The target is ribosomal RNA small subunit methyltransferase G from Hyphomicrobiales.

Target sequence: MVVLVEQKYQELLNMLPSVSRETMENLIQFESLIIQWNAHINLISAATVPFLWTRHILDSAQIYPLYSQCLHWCDLGSGGGFPAIVIAIFLKEKQKGHIDLIESNGKKVAFLRTVIAQLNLPATVYHCRIEDVYQKINAPEIITARGLASLNTLLQLTFPWLKQKTIALLQKGRDYAIEVENAYANWRFNLLKHQSKIDENSVILEISHVRSCQG

Starting minibinder sequence: METVKETFAEFIKFAQKIDEFTIEEAIERFEDMLKRLKEAKIDDPELYDELKDVLEAFIKTYEKKLAAQ

The two are predicted to dock like this:
């Protein structure tokens, strides 16, 4: 157990060299909450539970350093809190910033509220559909999403923000190139591809300056 | 009169210590919280619905665990 925890911490330090042991403890506590609640509420698939540290925690952690200077984040379809809660834990260590979590499933919302309260995180959960968020919060600097929808659909849902200064960091699997090609039918945008440090078939798509190519 | 937010605060405290309770004790605690929630002053209607659904889910899964013993 101690050896496994130390190995996990070293893996995290390879991505974020200045992460404190207190932040590591918060991540372990979040991991424990996921395991506890997943028996009652389907937060992550049973197949990935044995790989929770790598497939969910580290997979989320790699996103933060891409824009660690940013203070206002918003996660779309937050689910079990990936990447949102991991980002919130890093914002807490920085003692600056805030992440808004958008989730429409009431049980997942209750889970996210519980985690935020227990870990005292700089985060707020909005129990609503993404379409309804624009009246509730100001445009964030960064939006994140994992597994929520096709790229074309995400761009349509988030266009009010992405047409301005908001940047999207979207986790995608091996079919991301096809999704990008399909999105070009309706959209133009700046695109940077960040290779995942966790899975060679996965990427983080950084998208900005979105414009509709239809009038 | 107890509010929905106060019931949620109690739920958070209980959830932190849930492993200290038997399955039967946990069911009793969740059922008590659900009763108190239904009688609570509704200061947060969304939280009311959210907490109600979670308590029902926990009771259901714990009842299945008890029956499987």
């Amino acid at each position: 157990m101690v050896v496994l925890v130390e190995q996990k911490y070293q893996e995290l330090l390879n991505m974020l060299p200045s992460v404190s042991r207190e932040t590591m403890e918060n991540l372990i506590q979040f991991e424990s909450l996921i395991i506890q609640w997943n028996a009652h509420i389907n937060l992550i698939s049973a197949a990935t539970v044995p790989f929770l540290w790598t497939r969910h925690i580290l997979d989320s952690a790699q996103i933060y350093p891409l824009y660690s200077q940013c203070l206002h984040w918003c996660d779309l379809g937050s689910g079990g809190g990936f990447p949102a809660i991991v980002i919130a834990i890093f914002l807490k260590e920085k003692q600056k910033g805030h992440i808004d979590l958008i989730e429409s499933n009431g049980k997942k919302v209750a889970f996210l509220r519980t985690v935020i309260a227990q870990l005292n995180l700089p985060a707020t959960v909005y129990h609503c559909r993404i379409e309804d968020v624009y009246q509730k919060i100001n445009a964030p600097e960064i939006i994140t999403a994992r597994g929520l929808a096709s790229l074309n659909t995400l761009l349509q849902l988030t266009f009010p923000w992405l047409k301005q200064k908001t940047i999207a960091l979207l986790q995608k699997g091996r079919d991301y190139a096809i999704e990008v090609e399909n999105a070009y039918a309706n959209w133009r945008f700046n695109l940077l591809k960040h290779q995942s440090k966790i899975d060679e078939n996965s990427v983080i798509l950084e998208i900005s300056h979105v414009r509709s190519c239809q009038g | 009169m107890e509010t929905v937010k106060e019931t949620f605060a109690e739920f958070i405290k209980f959830a932190q210590k849930i492993d200290e309770f038997t399955i039967e004790e946990a069911i009793e605690r969740f059922e008590d919280m659900l009763k108190r929630l239904k009688e609570a002053k509704i200061d947060d209607p969304e939280l009311y619905d959210e907490l109600k659904d979670v308590l029902e889910a926990f009771i259901k899964t714990y009842e299945k665990k008890l029956a499987a013993q």

Every structure and binding outcome described here is a computed prediction, not a measurement.

The binder's V54, in helix 3, rests against the target's W37, K107 and A110. Is V54K worth synthesizing for tighter binding? No, it is predicted to bind far worse than the starting design, which remains the incumbent, or best design so far. The mutant has no reliable placement on the target. A long, charged lysine probably fits poorly in this largely nonpolar spot, especially beside the target's positive K107.

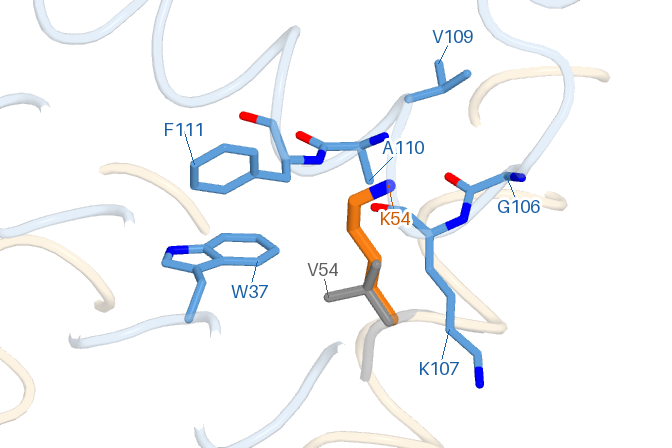
V54K overlaid on the earlier pose near target W37, K107 and A110, with the old side chain gray, the new one orange and target residues blue. The close-ups each come from a single predicted structure, whose polar contacts are dashed; the description keeps to bonds found in a majority of the models.

The binder's K65 only grazes the target's H40. Is it true that K65E binds about as well as the incumbent? No, it is predicted to bind worse, so K65 stays. The glutamate finds no lasting partner on the target. Reversing the charge may matter, but so faint a contact explains little.

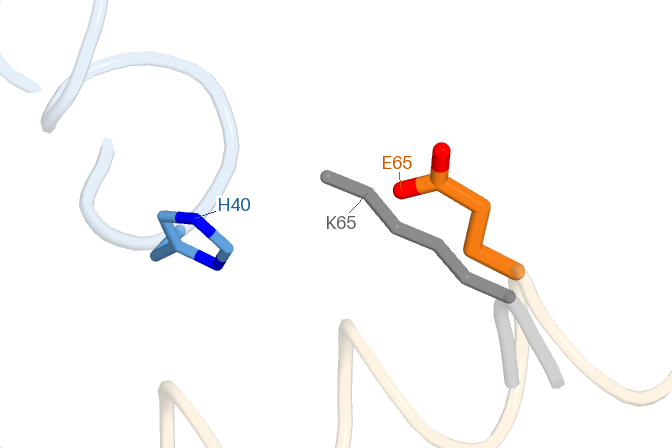
K65E beside target H40.

What should we expect from E46N, which replaces a binder glutamate that brushes the target's R113 and H127? Predicted binding is comparable, and the incumbent stands. N46 retains only a light touch on H127, suggesting that the glutamate contributes little in this design.

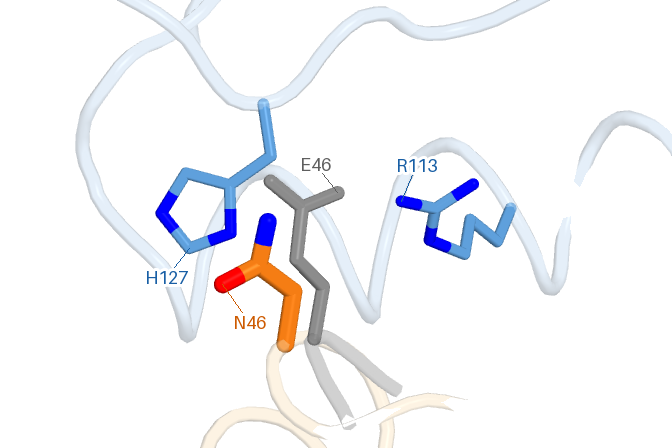
E46N with target R113 and H127.

The binder's A15, in helix 1, makes a backbone hydrogen bond to the target's Q36. Would A15N be an upgrade? Yes, a predicted upgrade, and it becomes the incumbent. N15 hydrogen-bonds to the target's Q36, W37 and Q118, although the binder's I12 loses its hold on Q118. An amide can both donate and accept hydrogen bonds, which probably lets it link polar groups that alanine cannot.

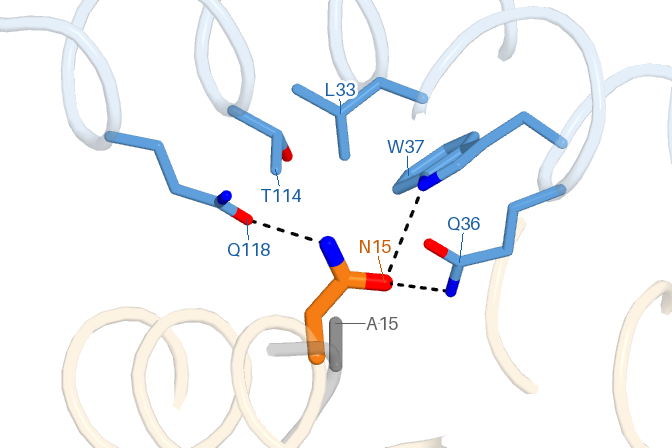
A15N among target Q36, W37 and Q118.

The binder's F58 lies against the target's W37 and H40. Is F58L worth making? No, it is expected to bind far worse, and F58 stays. No dependable bound arrangement emerges. Leucine is still hydrophobic, so the two target rings seem to need phenylalanine's size or flat aromatic face.

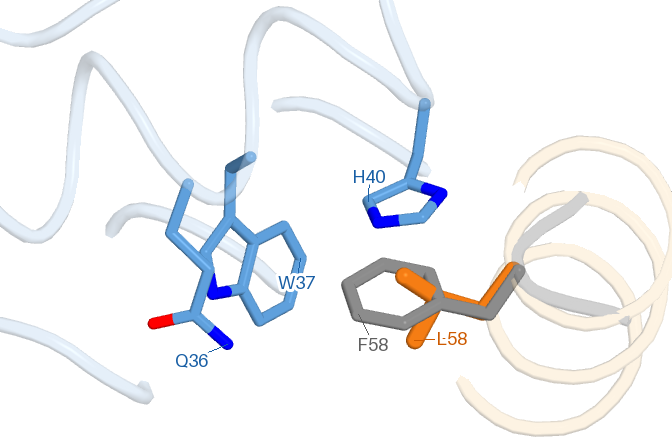
F58L overlaid on the earlier pose near target Q36, W37 and H40.

The binder's V54 contacts the target's W37, K107 and A110, its F58 meets W37 and H40, and its Y62 leans on H40. Do V54R, F58R and Y62F together leave binding about equal? No, predicted binding is far worse, and all are dropped. The mutant cannot be placed with confidence. Two arginines in a nonpolar patch are a plausible cause, consistent with the earlier losses at 54 and 58, but no mutation's share can be separated.

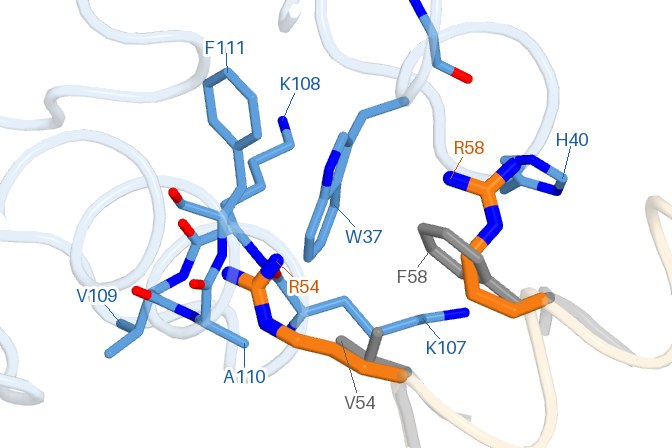
V54R and F58R overlaid on the earlier pose near target W37, H40, K107 and A110.

In the incumbent, E46 now forms a salt bridge with the target's R113 and touches H127. The binder's T61 hydrogen-bonds to the target's H40, with Y62 alongside. How should the combination of E46S, T61N and Y62Q fare? Binding is predicted to be greatly impaired, so the incumbent holds. The mutant's position on the target is uncertain. Disturbing the contacts around H40 may be responsible, though losing the salt bridge could also contribute.

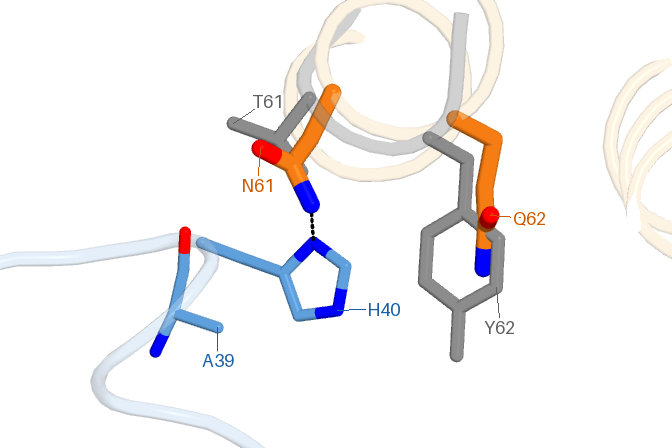
T61N and Y62Q near target A39 and H40.

Suppose the binder's I12, which sits against the target's T114, undergoes the mutation I12W. Is that an upgrade? No, it is a large predicted downgrade and is discarded. W12 spreads over the target's T114, A117 and Q118, but the binder's N15 loses its hydrogen bond to the target's W37. The bulky ring probably gains surface at the cost of displacing its neighbor.

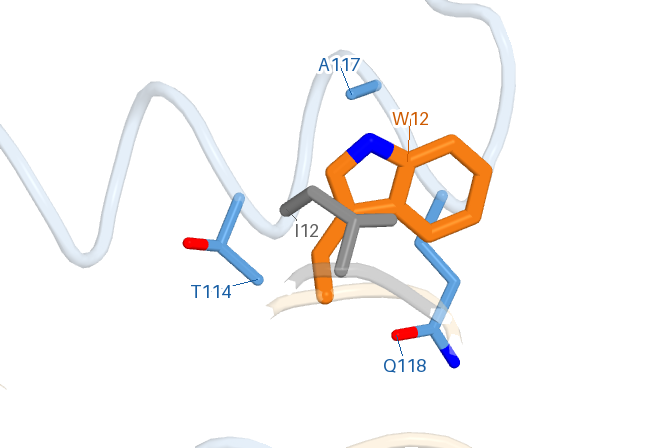
I12W with target T114, A117 and Q118.

The binder's Q16 rests on the target's Q118. Does Q16K merit synthesis? Yes, it is predicted to bind better, and K16 joins N15 in the incumbent. Lysine lies against Q118 just as glutamine does, so the contacts do not explain the gain.

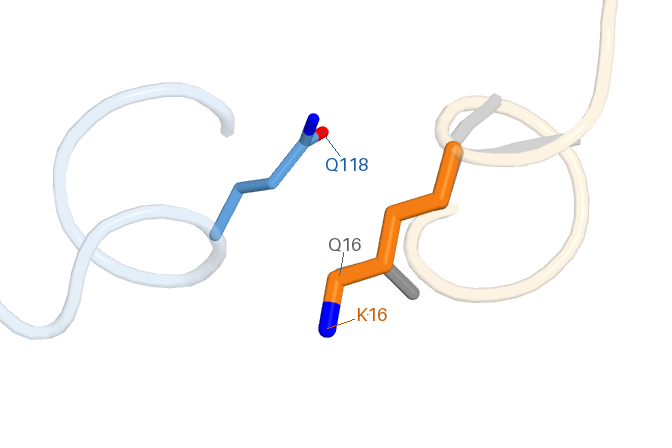
Q16K beside target Q118.

The binder's F8 presses against the target's R113, its K16 meets Q118, and its L47 skims R113. Would a mutant with F8E, K16G and L47Y roughly match the incumbent? No, its modelled binding is far worse, and none is kept. All three new residues make only glancing contacts. The binder's I12 also leaves the target's A117, and N15 loses its bonds to the target's W37 and Q118. Removing a ring and adding flexible glycine might both unsettle helix 1, but the blame cannot be divided.

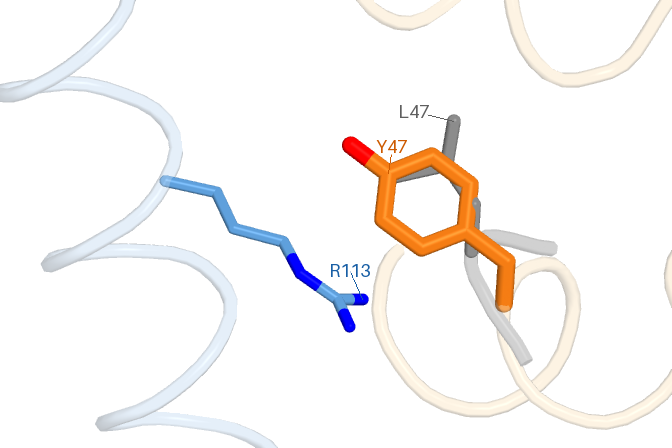
L47Y beside target R113.

What is the outlook for N15K, which replaces the binder asparagine bonded to the target's Q36, W37 and Q118? Expected binding is severely impaired, so N15 stays. Lysine touches Q36 and W37 but hydrogen-bonds only to Q36, and the binder's I12 and I18 lose packing. The site apparently prefers a compact amide to a long side chain that can only donate hydrogen bonds.

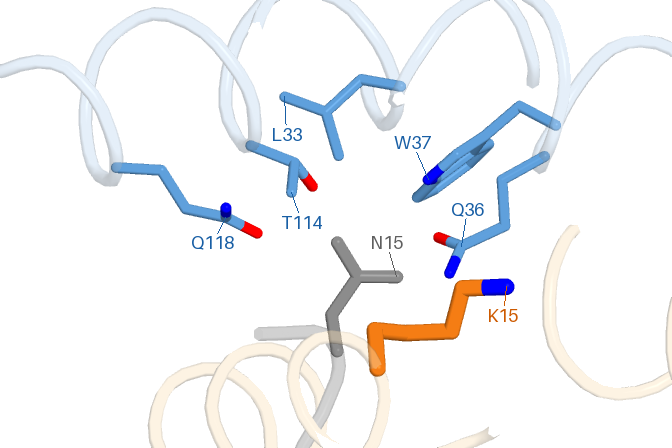
N15K among target Q36, W37 and Q118.

The incumbent's I12 now nestles against the target's T114, A117 and Q118. Would swapping in I12S help? No, it is a predicted downgrade, and I12 remains. Serine hydrogen-bonds to Q118, while the binder's N15 loses its own bond there and gains a backbone bond to the target's Q36. These polar contacts seem not to repay the lost packing. Together with I12W, this suggests a need for a medium-sized hydrophobic residue.

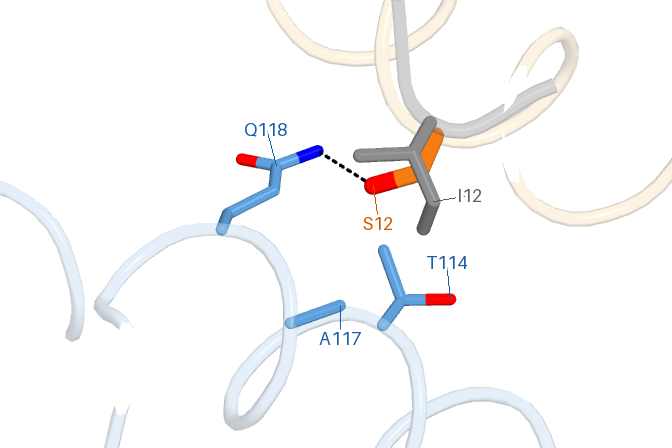
I12S with target T114, A117 and Q118.

F8Y adds a hydroxyl to the binder ring that lies on the target's R113. Is it worth making? No, it is predicted to bind far worse and is set aside. Y8 hydrogen-bonds to the target's T114, including its backbone, but no longer rests on R113. Satisfying the hydroxyl may pull the ring away from a more valuable contact.

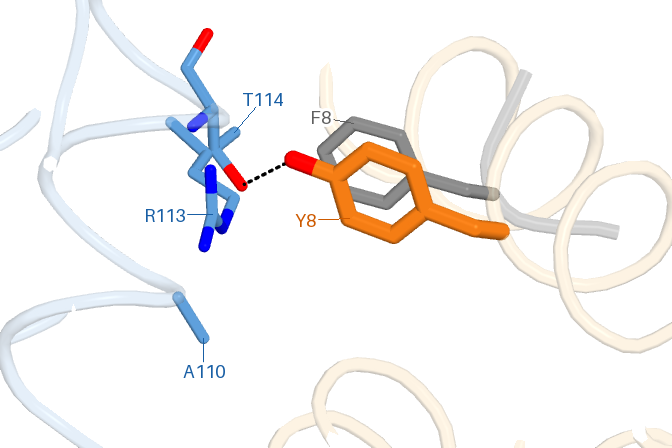
F8Y near target A110, R113 and T114.

The binder's D19 has no consistent contact with the target. Is it fair to say that D19K and the incumbent bind about equally? Yes, they are predicted to, and D19 is retained. K19 just reaches the target's S32, while the binder's E50 slips off the target's G106. Position 19 is probably too peripheral for its charge to matter much.

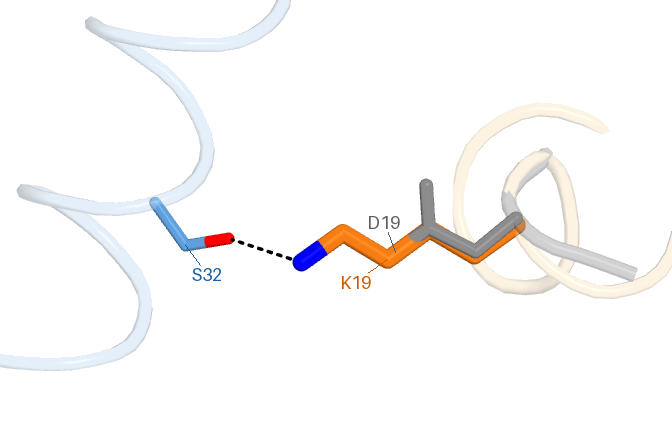
D19K beside target S32.

The binder's M33, in helix 2, makes no regular target contact, its E46 pairs with the target's R113, and its L47 grazes that arginine. What should M33L, E46Q and L47M do together? Predicted binding improves, and all three enter the incumbent. Q46 lies against the target's H127 and hydrogen-bonds to its backbone, M47 settles onto R113, and the binder's L33 still lacks a target partner. Elsewhere, the binder's F8 gains contact with the target's A110, and its I18 leaves the target's Q36. A closer fit around R113 and H127 may outweigh the lost salt bridge, though no single mutation can take the credit.

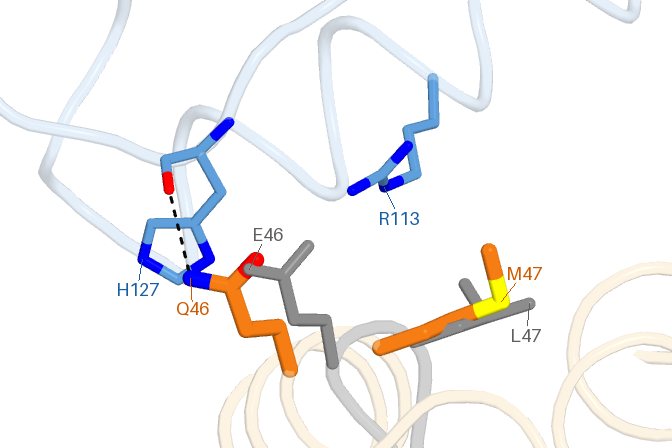
E46Q and L47M with target R113 and H127.

The binder's F8 now covers the target's A110 and R113. Would F8R be an upgrade? No, it is a steep predicted downgrade, so F8 stays. No trustworthy complex emerges. Arginine probably sacrifices the ring's fit while placing a positive charge beside R113.

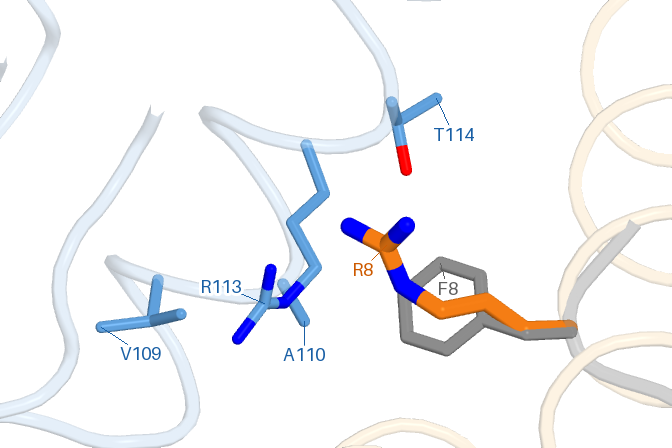
F8R overlaid on the earlier pose near target A110, R113 and T114.

The best design overall carries A15N, Q16K, M33L, E46Q and L47M. It is predicted to bind far better than the start, with a confidently modelled interface.

Final sequence: METVKETFAEFIKFNKKIDEFTIEEAIERFEDLLKRLKEAKIDDPQMYDELKDVLEAFIKTYEKKLAAQ

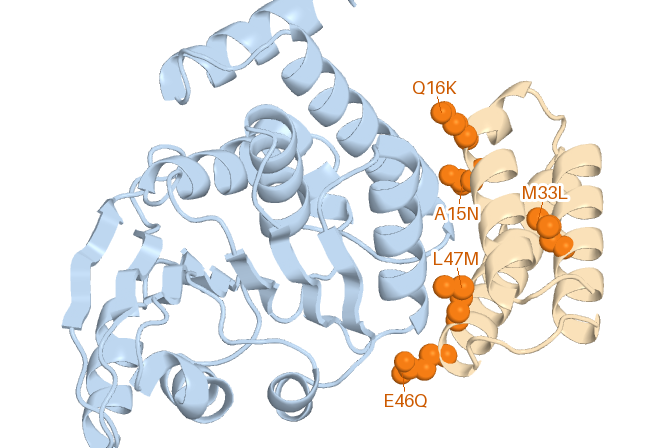
The final complex, with the target pale blue, the binder pale orange and side chains that differ from the start as orange spheres.

The predictions favor a binder that grips this target with helices 1 and 3. On helix 1, they favor phenylalanine at 8 against the target's A110 and R113, a medium hydrophobic residue such as isoleucine at 12, asparagine at 15 linking the target's Q36, W37 and Q118, and lysine at 16. On helix 3, they favor small, nonpolar V54 and aromatic F58 around the target's W37. The binder's T61 and Y62 at the target's H40, and its Q46 and M47 at H127 and R113, are supported only by combined mutations. The binder's F11, E50 and D53 also contact the target, with E50 forming a salt bridge to R113, but remain untested.

The predictions argue against positive charges at binder positions 8, 15 and 54, glutamate at 65, and a much larger or a small polar residue at 12. Even conservative swaps such as F8Y and F58L carry large predicted costs, and a new contact appears to help only when it outweighs those it displaces.